# Nanobody variants against an IrrE N-terminal-like domain-containing protein

Target, an IrrE N-terminal-like domain-containing protein from Acidimicrobiales: MIDRQRSEVYAAELAAFDGTDLEVVRPLGDVVTLIHTVVAGEWWPGPTVTAVAMRADARSSCARTVPGGVEVRLATPQATWATAAHELAHALAGVDAGHDALYRRAMLDVVEVVTNTATGARRGLLHVEQLAGAYRAAGLDVADRTWPRPDAGGPIAL

Starting nanobody, numbered sequentially along the chain: EVQLLESGGGEVQPGGSLRLSCAASGFTFSKTSFSWYRQAPGKQREWVSTIIYDGTTVWAESVKGRFTISRDNAKNTLYLQMSSLRAEDTAVYYCAKNNLSPGSSYEDTKTYWGQGTLVTVKP

Every structure and binding outcome here was computed, and none was measured.

## CDR3 and the target surface around it

With Thr111Asn in place, the binder was predicted to bind the target worse than the start did. In CDR3, Thr111 had rested against target Pro27 and hydrogen-bonded to target Asp30. The variant could not be placed reliably on the target. Asparagine can also donate a hydrogen bond, so threonine's shorter reach and branched shape may have been what mattered. Thr111 stayed.

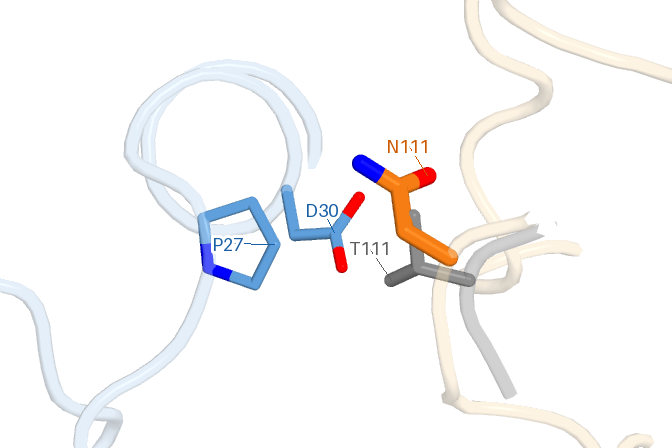
Thr111Asn beside target Pro27 and Asp30, with the old side chain in gray, the new one in orange and target residues in blue. The close-ups each come from a single predicted structure, whose polar contacts are dashed; some don't hold up in repeat predictions, and the text doesn't count them.

Per the model, Pro102Tyr probably impaired recognition of the target severely. Pro102, also in CDR3, had lain against target Leu158, and with tyrosine no dependable binding arrangement emerged. Losing proline's backbone restraint, adding a large ring, or both could have been responsible. The start remained the best design so far.

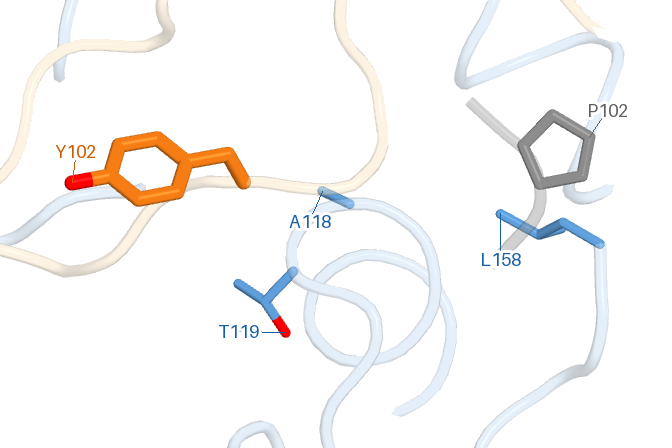
Pro102Tyr, overlaid on the earlier design's pose, with target Ala118, Thr119 and Leu158.

The next step modified CDR3 through Tyr106Asn, and predicted affinity rose. The tyrosine had only grazed target Thr119, and the asparagine made no consistent contact, so no new interaction explained the gain. A bulky ring may have been awkward beside this part of the target. The variant became the best design so far.

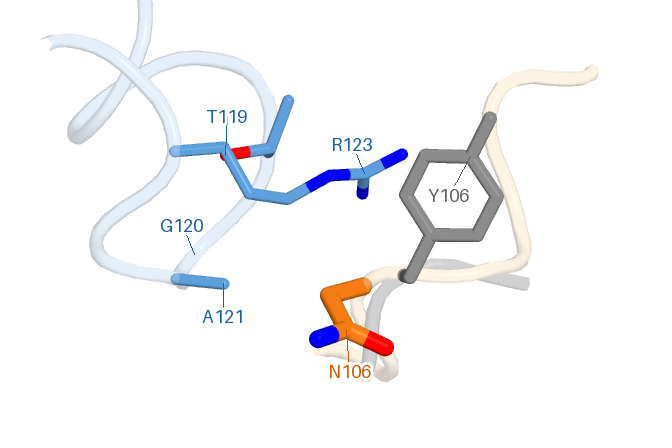
Tyr106Asn with target Thr119, Gly120, Ala121 and Arg123.

## CDR2 and the helix around target His36

With Asp54Asn added in CDR2, the modelled binder plausibly bound the target better. Asp54 had hydrogen-bonded to target His36, whereas Asn54 only brushed target Ala40. Binder Thr56 also lost its contact with His36, but binder Trp47 now met target Val52, and binder Thr50 met target Val32. Removing the negative charge at nearly constant size may have let the binder settle onto these nonpolar residues. The change was carried forward with Asn106.

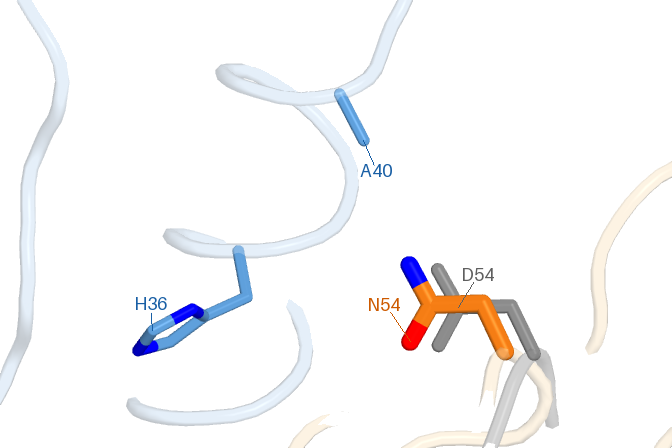
Asp54Asn with target His36 and Ala40.

According to the model, Val58Lys probably weakened recognition greatly. Val58 in CDR2 had sat against target His36, and the lysine variant found no convincing position on the target. A long, charged side chain was presumably hard to accommodate where a compact, nonpolar one had fitted. Valine was retained.

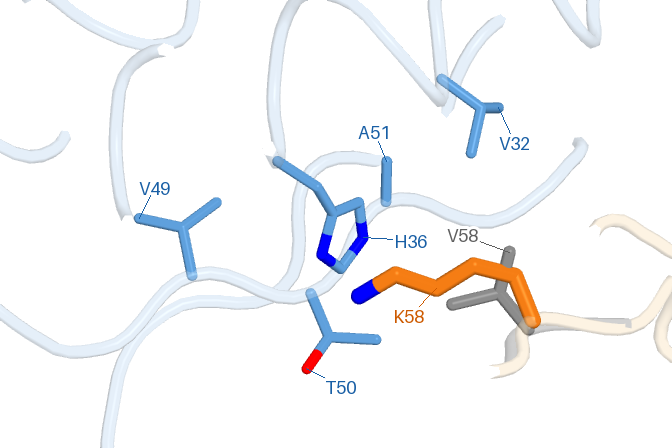
Val58Lys, overlaid on the earlier design's pose, with target Val32, His36, Val49, Thr50 and Ala51.

When the change was instead Val58Thr, computed affinity held about steady. Threonine kept the contact with target His36 and added a hydrogen bond to the backbone of target Ala51. Elsewhere, binder Asn98 gained contact with target Asp30, while target Ala118 lost contact with binder Leu100 and formed a backbone-to-backbone hydrogen bond with binder Ser101. Threonine has nearly the shape of valine, which suggested that shape counted for more here than added hydrogen bonding. The best design so far kept Val58.

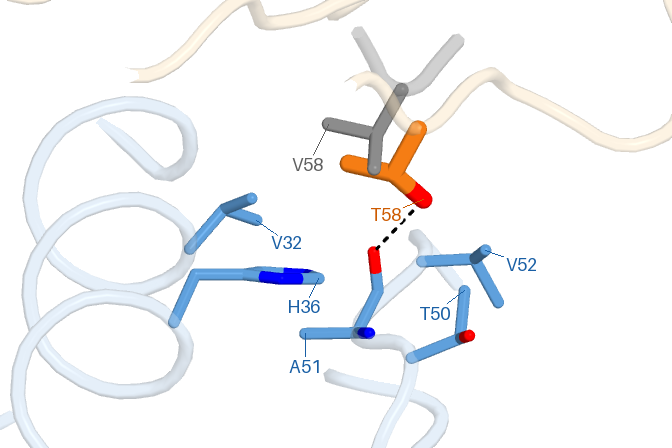
Val58Thr with target Val32, His36, Thr50, Ala51 and Val52.

## The patches at target Thr119 and His36

With Asn106Tyr restoring the starting residue, the binder was expected to bind far worse. In the best design so far, which now included Asn54, binder Asn106 hydrogen-bonded to the backbone of target Ala118 and leaned on target Thr119. With tyrosine, the complex had no reliable arrangement. This agreed with the earlier comparison at this position: a small amide seemed to suit the site better than an aromatic ring. Asn106 stayed.

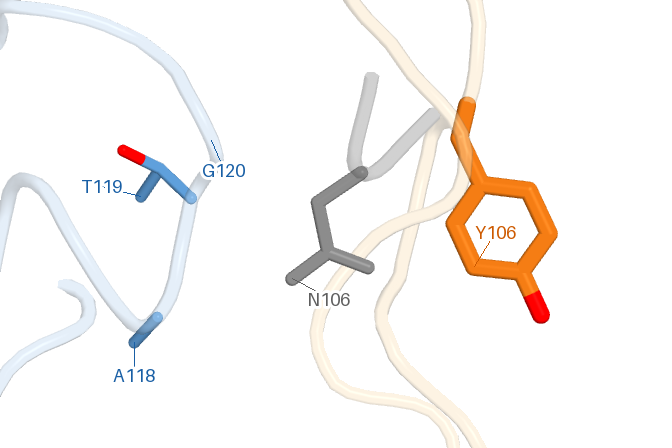
Asn106Tyr, overlaid on the earlier design's pose, with target Ala118, Thr119 and Gly120.

Per the model, Ser104Gly probably left recognition intact. This CDR3 serine had made no lasting contact, and glycine only skimmed target Gly120. The hydroxyl apparently contributed little, and the change was not adopted.

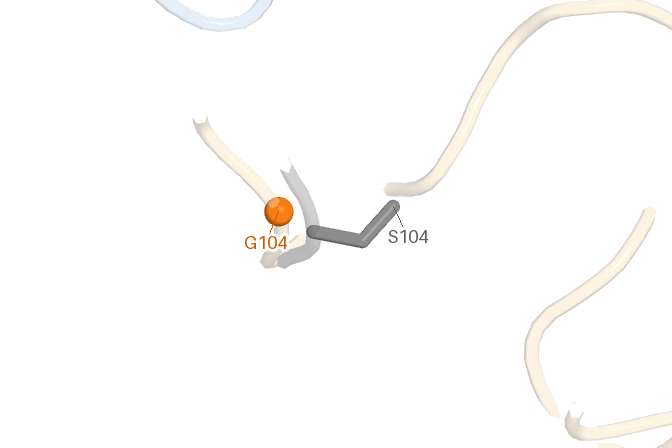
Ser104Gly, with no target residue near enough to be drawn.

Back in CDR2, the binder was modified through Val58Ala, and its predicted affinity fell sharply. Valine's packing against target His36 gave way to faint contacts with target Val32, His36 and Ala51, and the binder shifted on the target. Alanine was probably too small to fill the space that valine had occupied, and it was not kept.

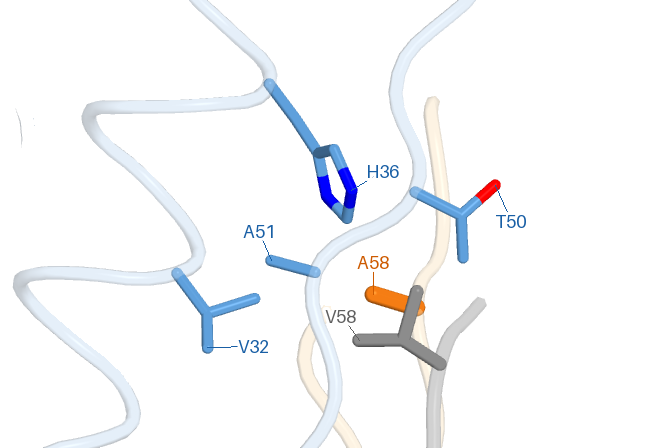
Val58Ala with target Val32, His36, Thr50 and Ala51.

With Asn106Met in CDR3, the modelled binder plausibly bound worse. Methionine had no stable contact to replace those that asparagine made with target Ala118 and Thr119. Its side chain cannot donate a hydrogen bond to a backbone carbonyl, which may explain the loss. Asparagine was again retained.

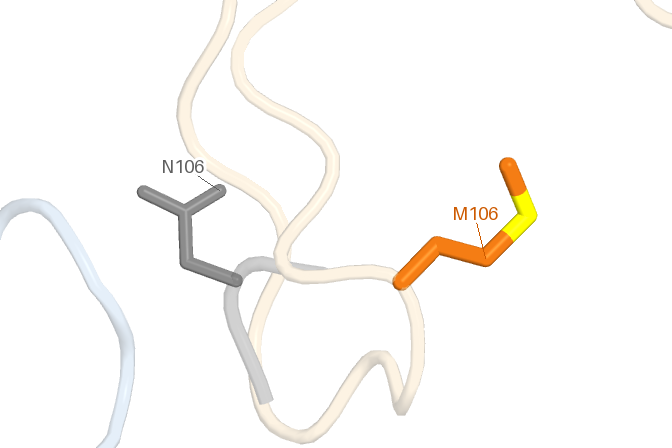
Asn106Met, with the earlier binder overlaid on the new pose and no target residue near enough to be drawn.

## The helix face around target Thr33

The model indicated that Ser33Arg, in CDR1, probably impaired recognition badly. Binder Ser33 had been tucked against target Thr33, and the arginine variant could not be positioned with confidence. So close to the helix, there was likely little room for a long, charged side chain, even with the acidic target Asp30 nearby. Serine stayed.

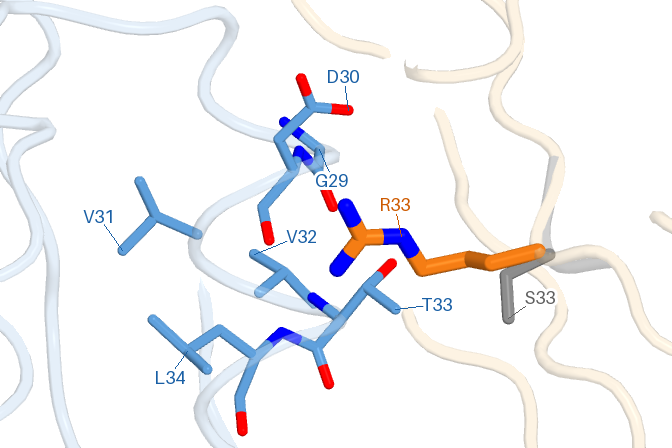
Ser33Arg, overlaid on the earlier design's pose, with target Gly29, Asp30, Val31, Val32, Thr33 and Leu34.

The following step introduced Asn98His in CDR3, and computed affinity dropped steeply. Asn98 had hydrogen-bonded to target Thr33. Histidine hydrogen-bonded to both Thr33 and Asp30 of the target, and pressed against these and the neighbouring Gly29. However, binder Trp47 parted from target Val52, and binder Thr111 from target Pro27. The larger ring may have gained its local contacts at the expense of the wider fit. The change was dropped.

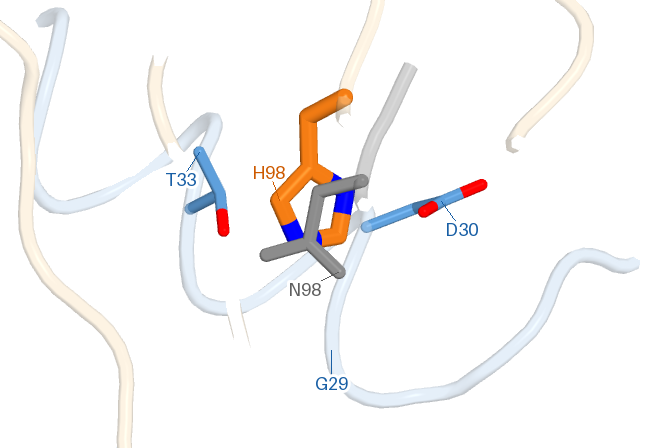
Asn98His with target Gly29, Asp30 and Thr33.

With Tyr53Phe in CDR2, the binder was predicted to bind about the same. Either ring lay against target Thr37, suggesting that the tyrosine hydroxyl was dispensable. The best design so far kept Tyr53.

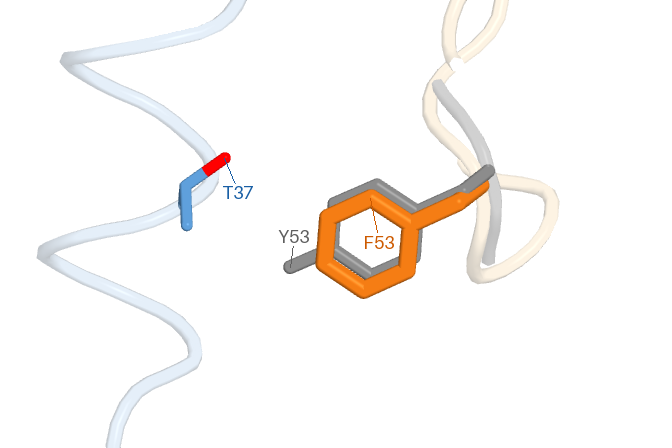
Tyr53Phe with target Thr37.

Per the model, Asn98Pro probably enhanced recognition. Proline gave up the hydrogen bond to target Thr33 and instead nestled against that residue and target Asp30. As with histidine, binder Thr111 lost contact with target Pro27, but this time binder Trp47 stayed on target Val52. The compact ring may have fitted the helix without crowding it, and may also have stiffened the base of CDR3. Pro98 joined Asn54 and Asn106 in the best design so far.

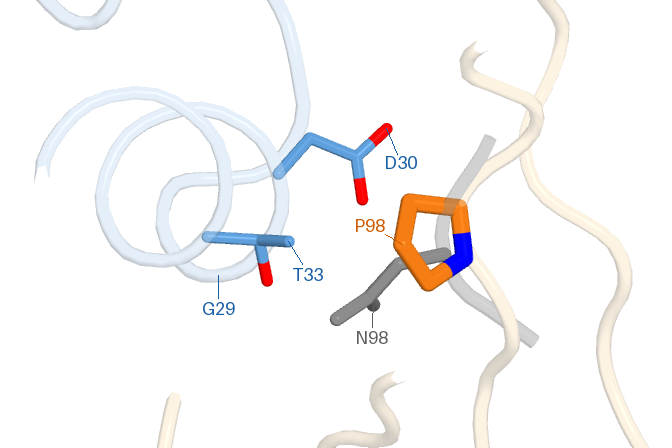
Asn98Pro with target Gly29, Asp30 and Thr33.

## CDR2 beside target Val32, and the middle of CDR3

The binder was next modified through Val58Pro, and its expected affinity fell a long way. Proline contacted target Val32 as well as His36, so the contacts alone did not explain the result. Proline lacks a backbone NH and restricts backbone angles, which may have strained this stretch of CDR2. Valine stayed.

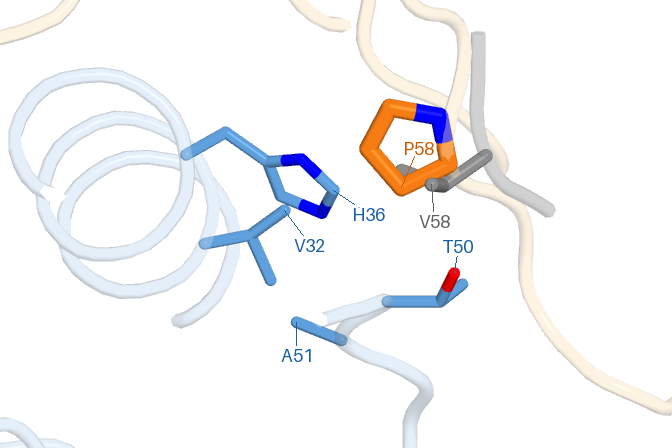
Val58Pro with target Val32, His36, Thr50 and Ala51.

With Val58Leu in place, the modelled binder plausibly bound far worse. Leucine also reached target Val32 and His36, but binder Trp47 lost its contact with target Val52. Leucine is longer than valine and branches farther from the backbone, so it may have wedged the surfaces apart. It was not carried forward.

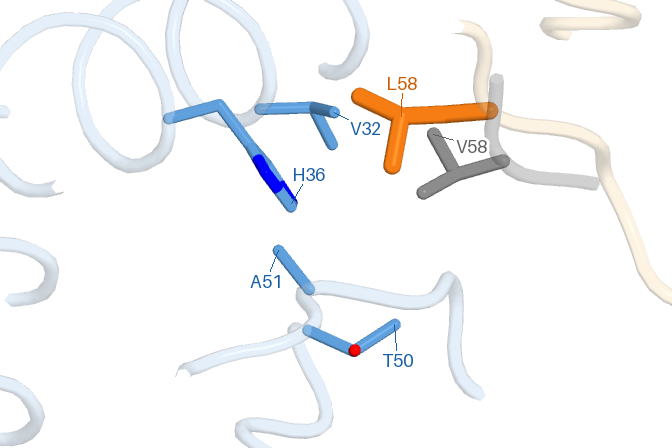
Val58Leu with target Val32, His36, Thr50 and Ala51.

According to the model, Pro102Gln probably left recognition unchanged. By this step, binder Pro102 made only glancing contact with target Thr119 and Gly120, and glutamine made none that persisted. Proline's rigidity therefore seemed unnecessary here. That pointed to ring bulk as the trouble with tyrosine, although tyrosine had been tried in a different background. Pro102 was kept.

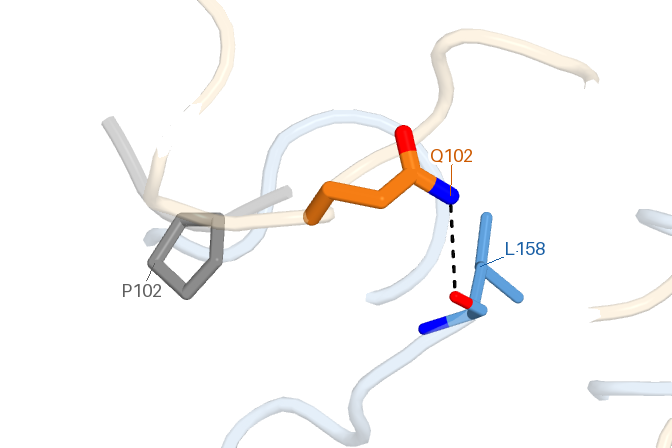
Pro102Gln, with the earlier binder overlaid on the new pose and target Leu158 drawn.

## The whole interface

The best design overall combined Asp54Asn, Asn98Pro and Tyr106Asn. It was predicted to bind far better than the start, and its interface was modelled with confidence.

Final sequence: EVQLLESGGGEVQPGGSLRLSCAASGFTFSKTSFSWYRQAPGKQREWVSTIIYNGTTVWAESVKGRFTISRDNAKNTLYLQMSSLRAEDTAVYYCAKPNLSPGSSNEDTKTYWGQGTLVTVKP

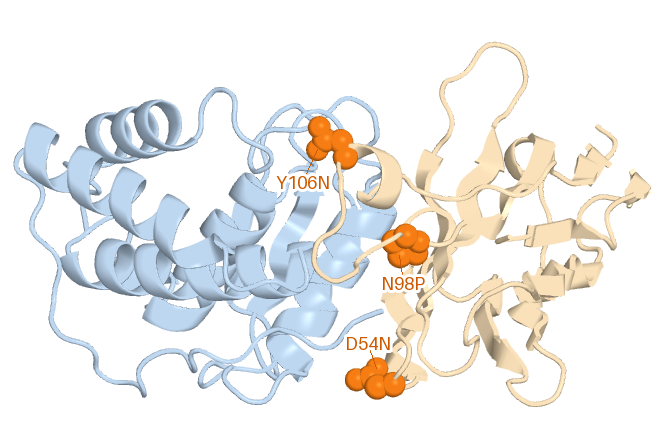
The final complex, with the target in pale blue, the binder in pale orange and the side chains that differ from the start as orange spheres.

The predictions favored a binder that fitted closely along the target helix from Leu28 to His36. Aromatic framework residues covered much of the site: Tyr37 and Trp113 lay on target Pro27, Tyr37 hydrogen-bonded to the backbone of target Gly29, and Trp47 spanned the helix and the strand bearing target Val52 and Ala53. Binder Thr50, Ile52, Val58, Pro98 and Leu100 lined the helix, and the backbone of binder Gly103 hydrogen-bonded to that of target Thr119.

Among the binder residues tried, the predictions favored a small side chain branched at the beta carbon at 58 (valine or threonine), serine over arginine at 33, compact proline at 98, neutral asparagine at 54 and 106, and threonine at 111 to bond with target Asp30. They tolerated phenylalanine at 53, glutamine at 102 and glycine at 104. They disfavored large side chains against the helix at 33 and 98, other shapes at 58, tyrosine at 102, and tyrosine or methionine at 106. Extra contacts at one position did not by themselves improve predicted binding, and variants that separated binder Trp47 from target Val52 fared far worse.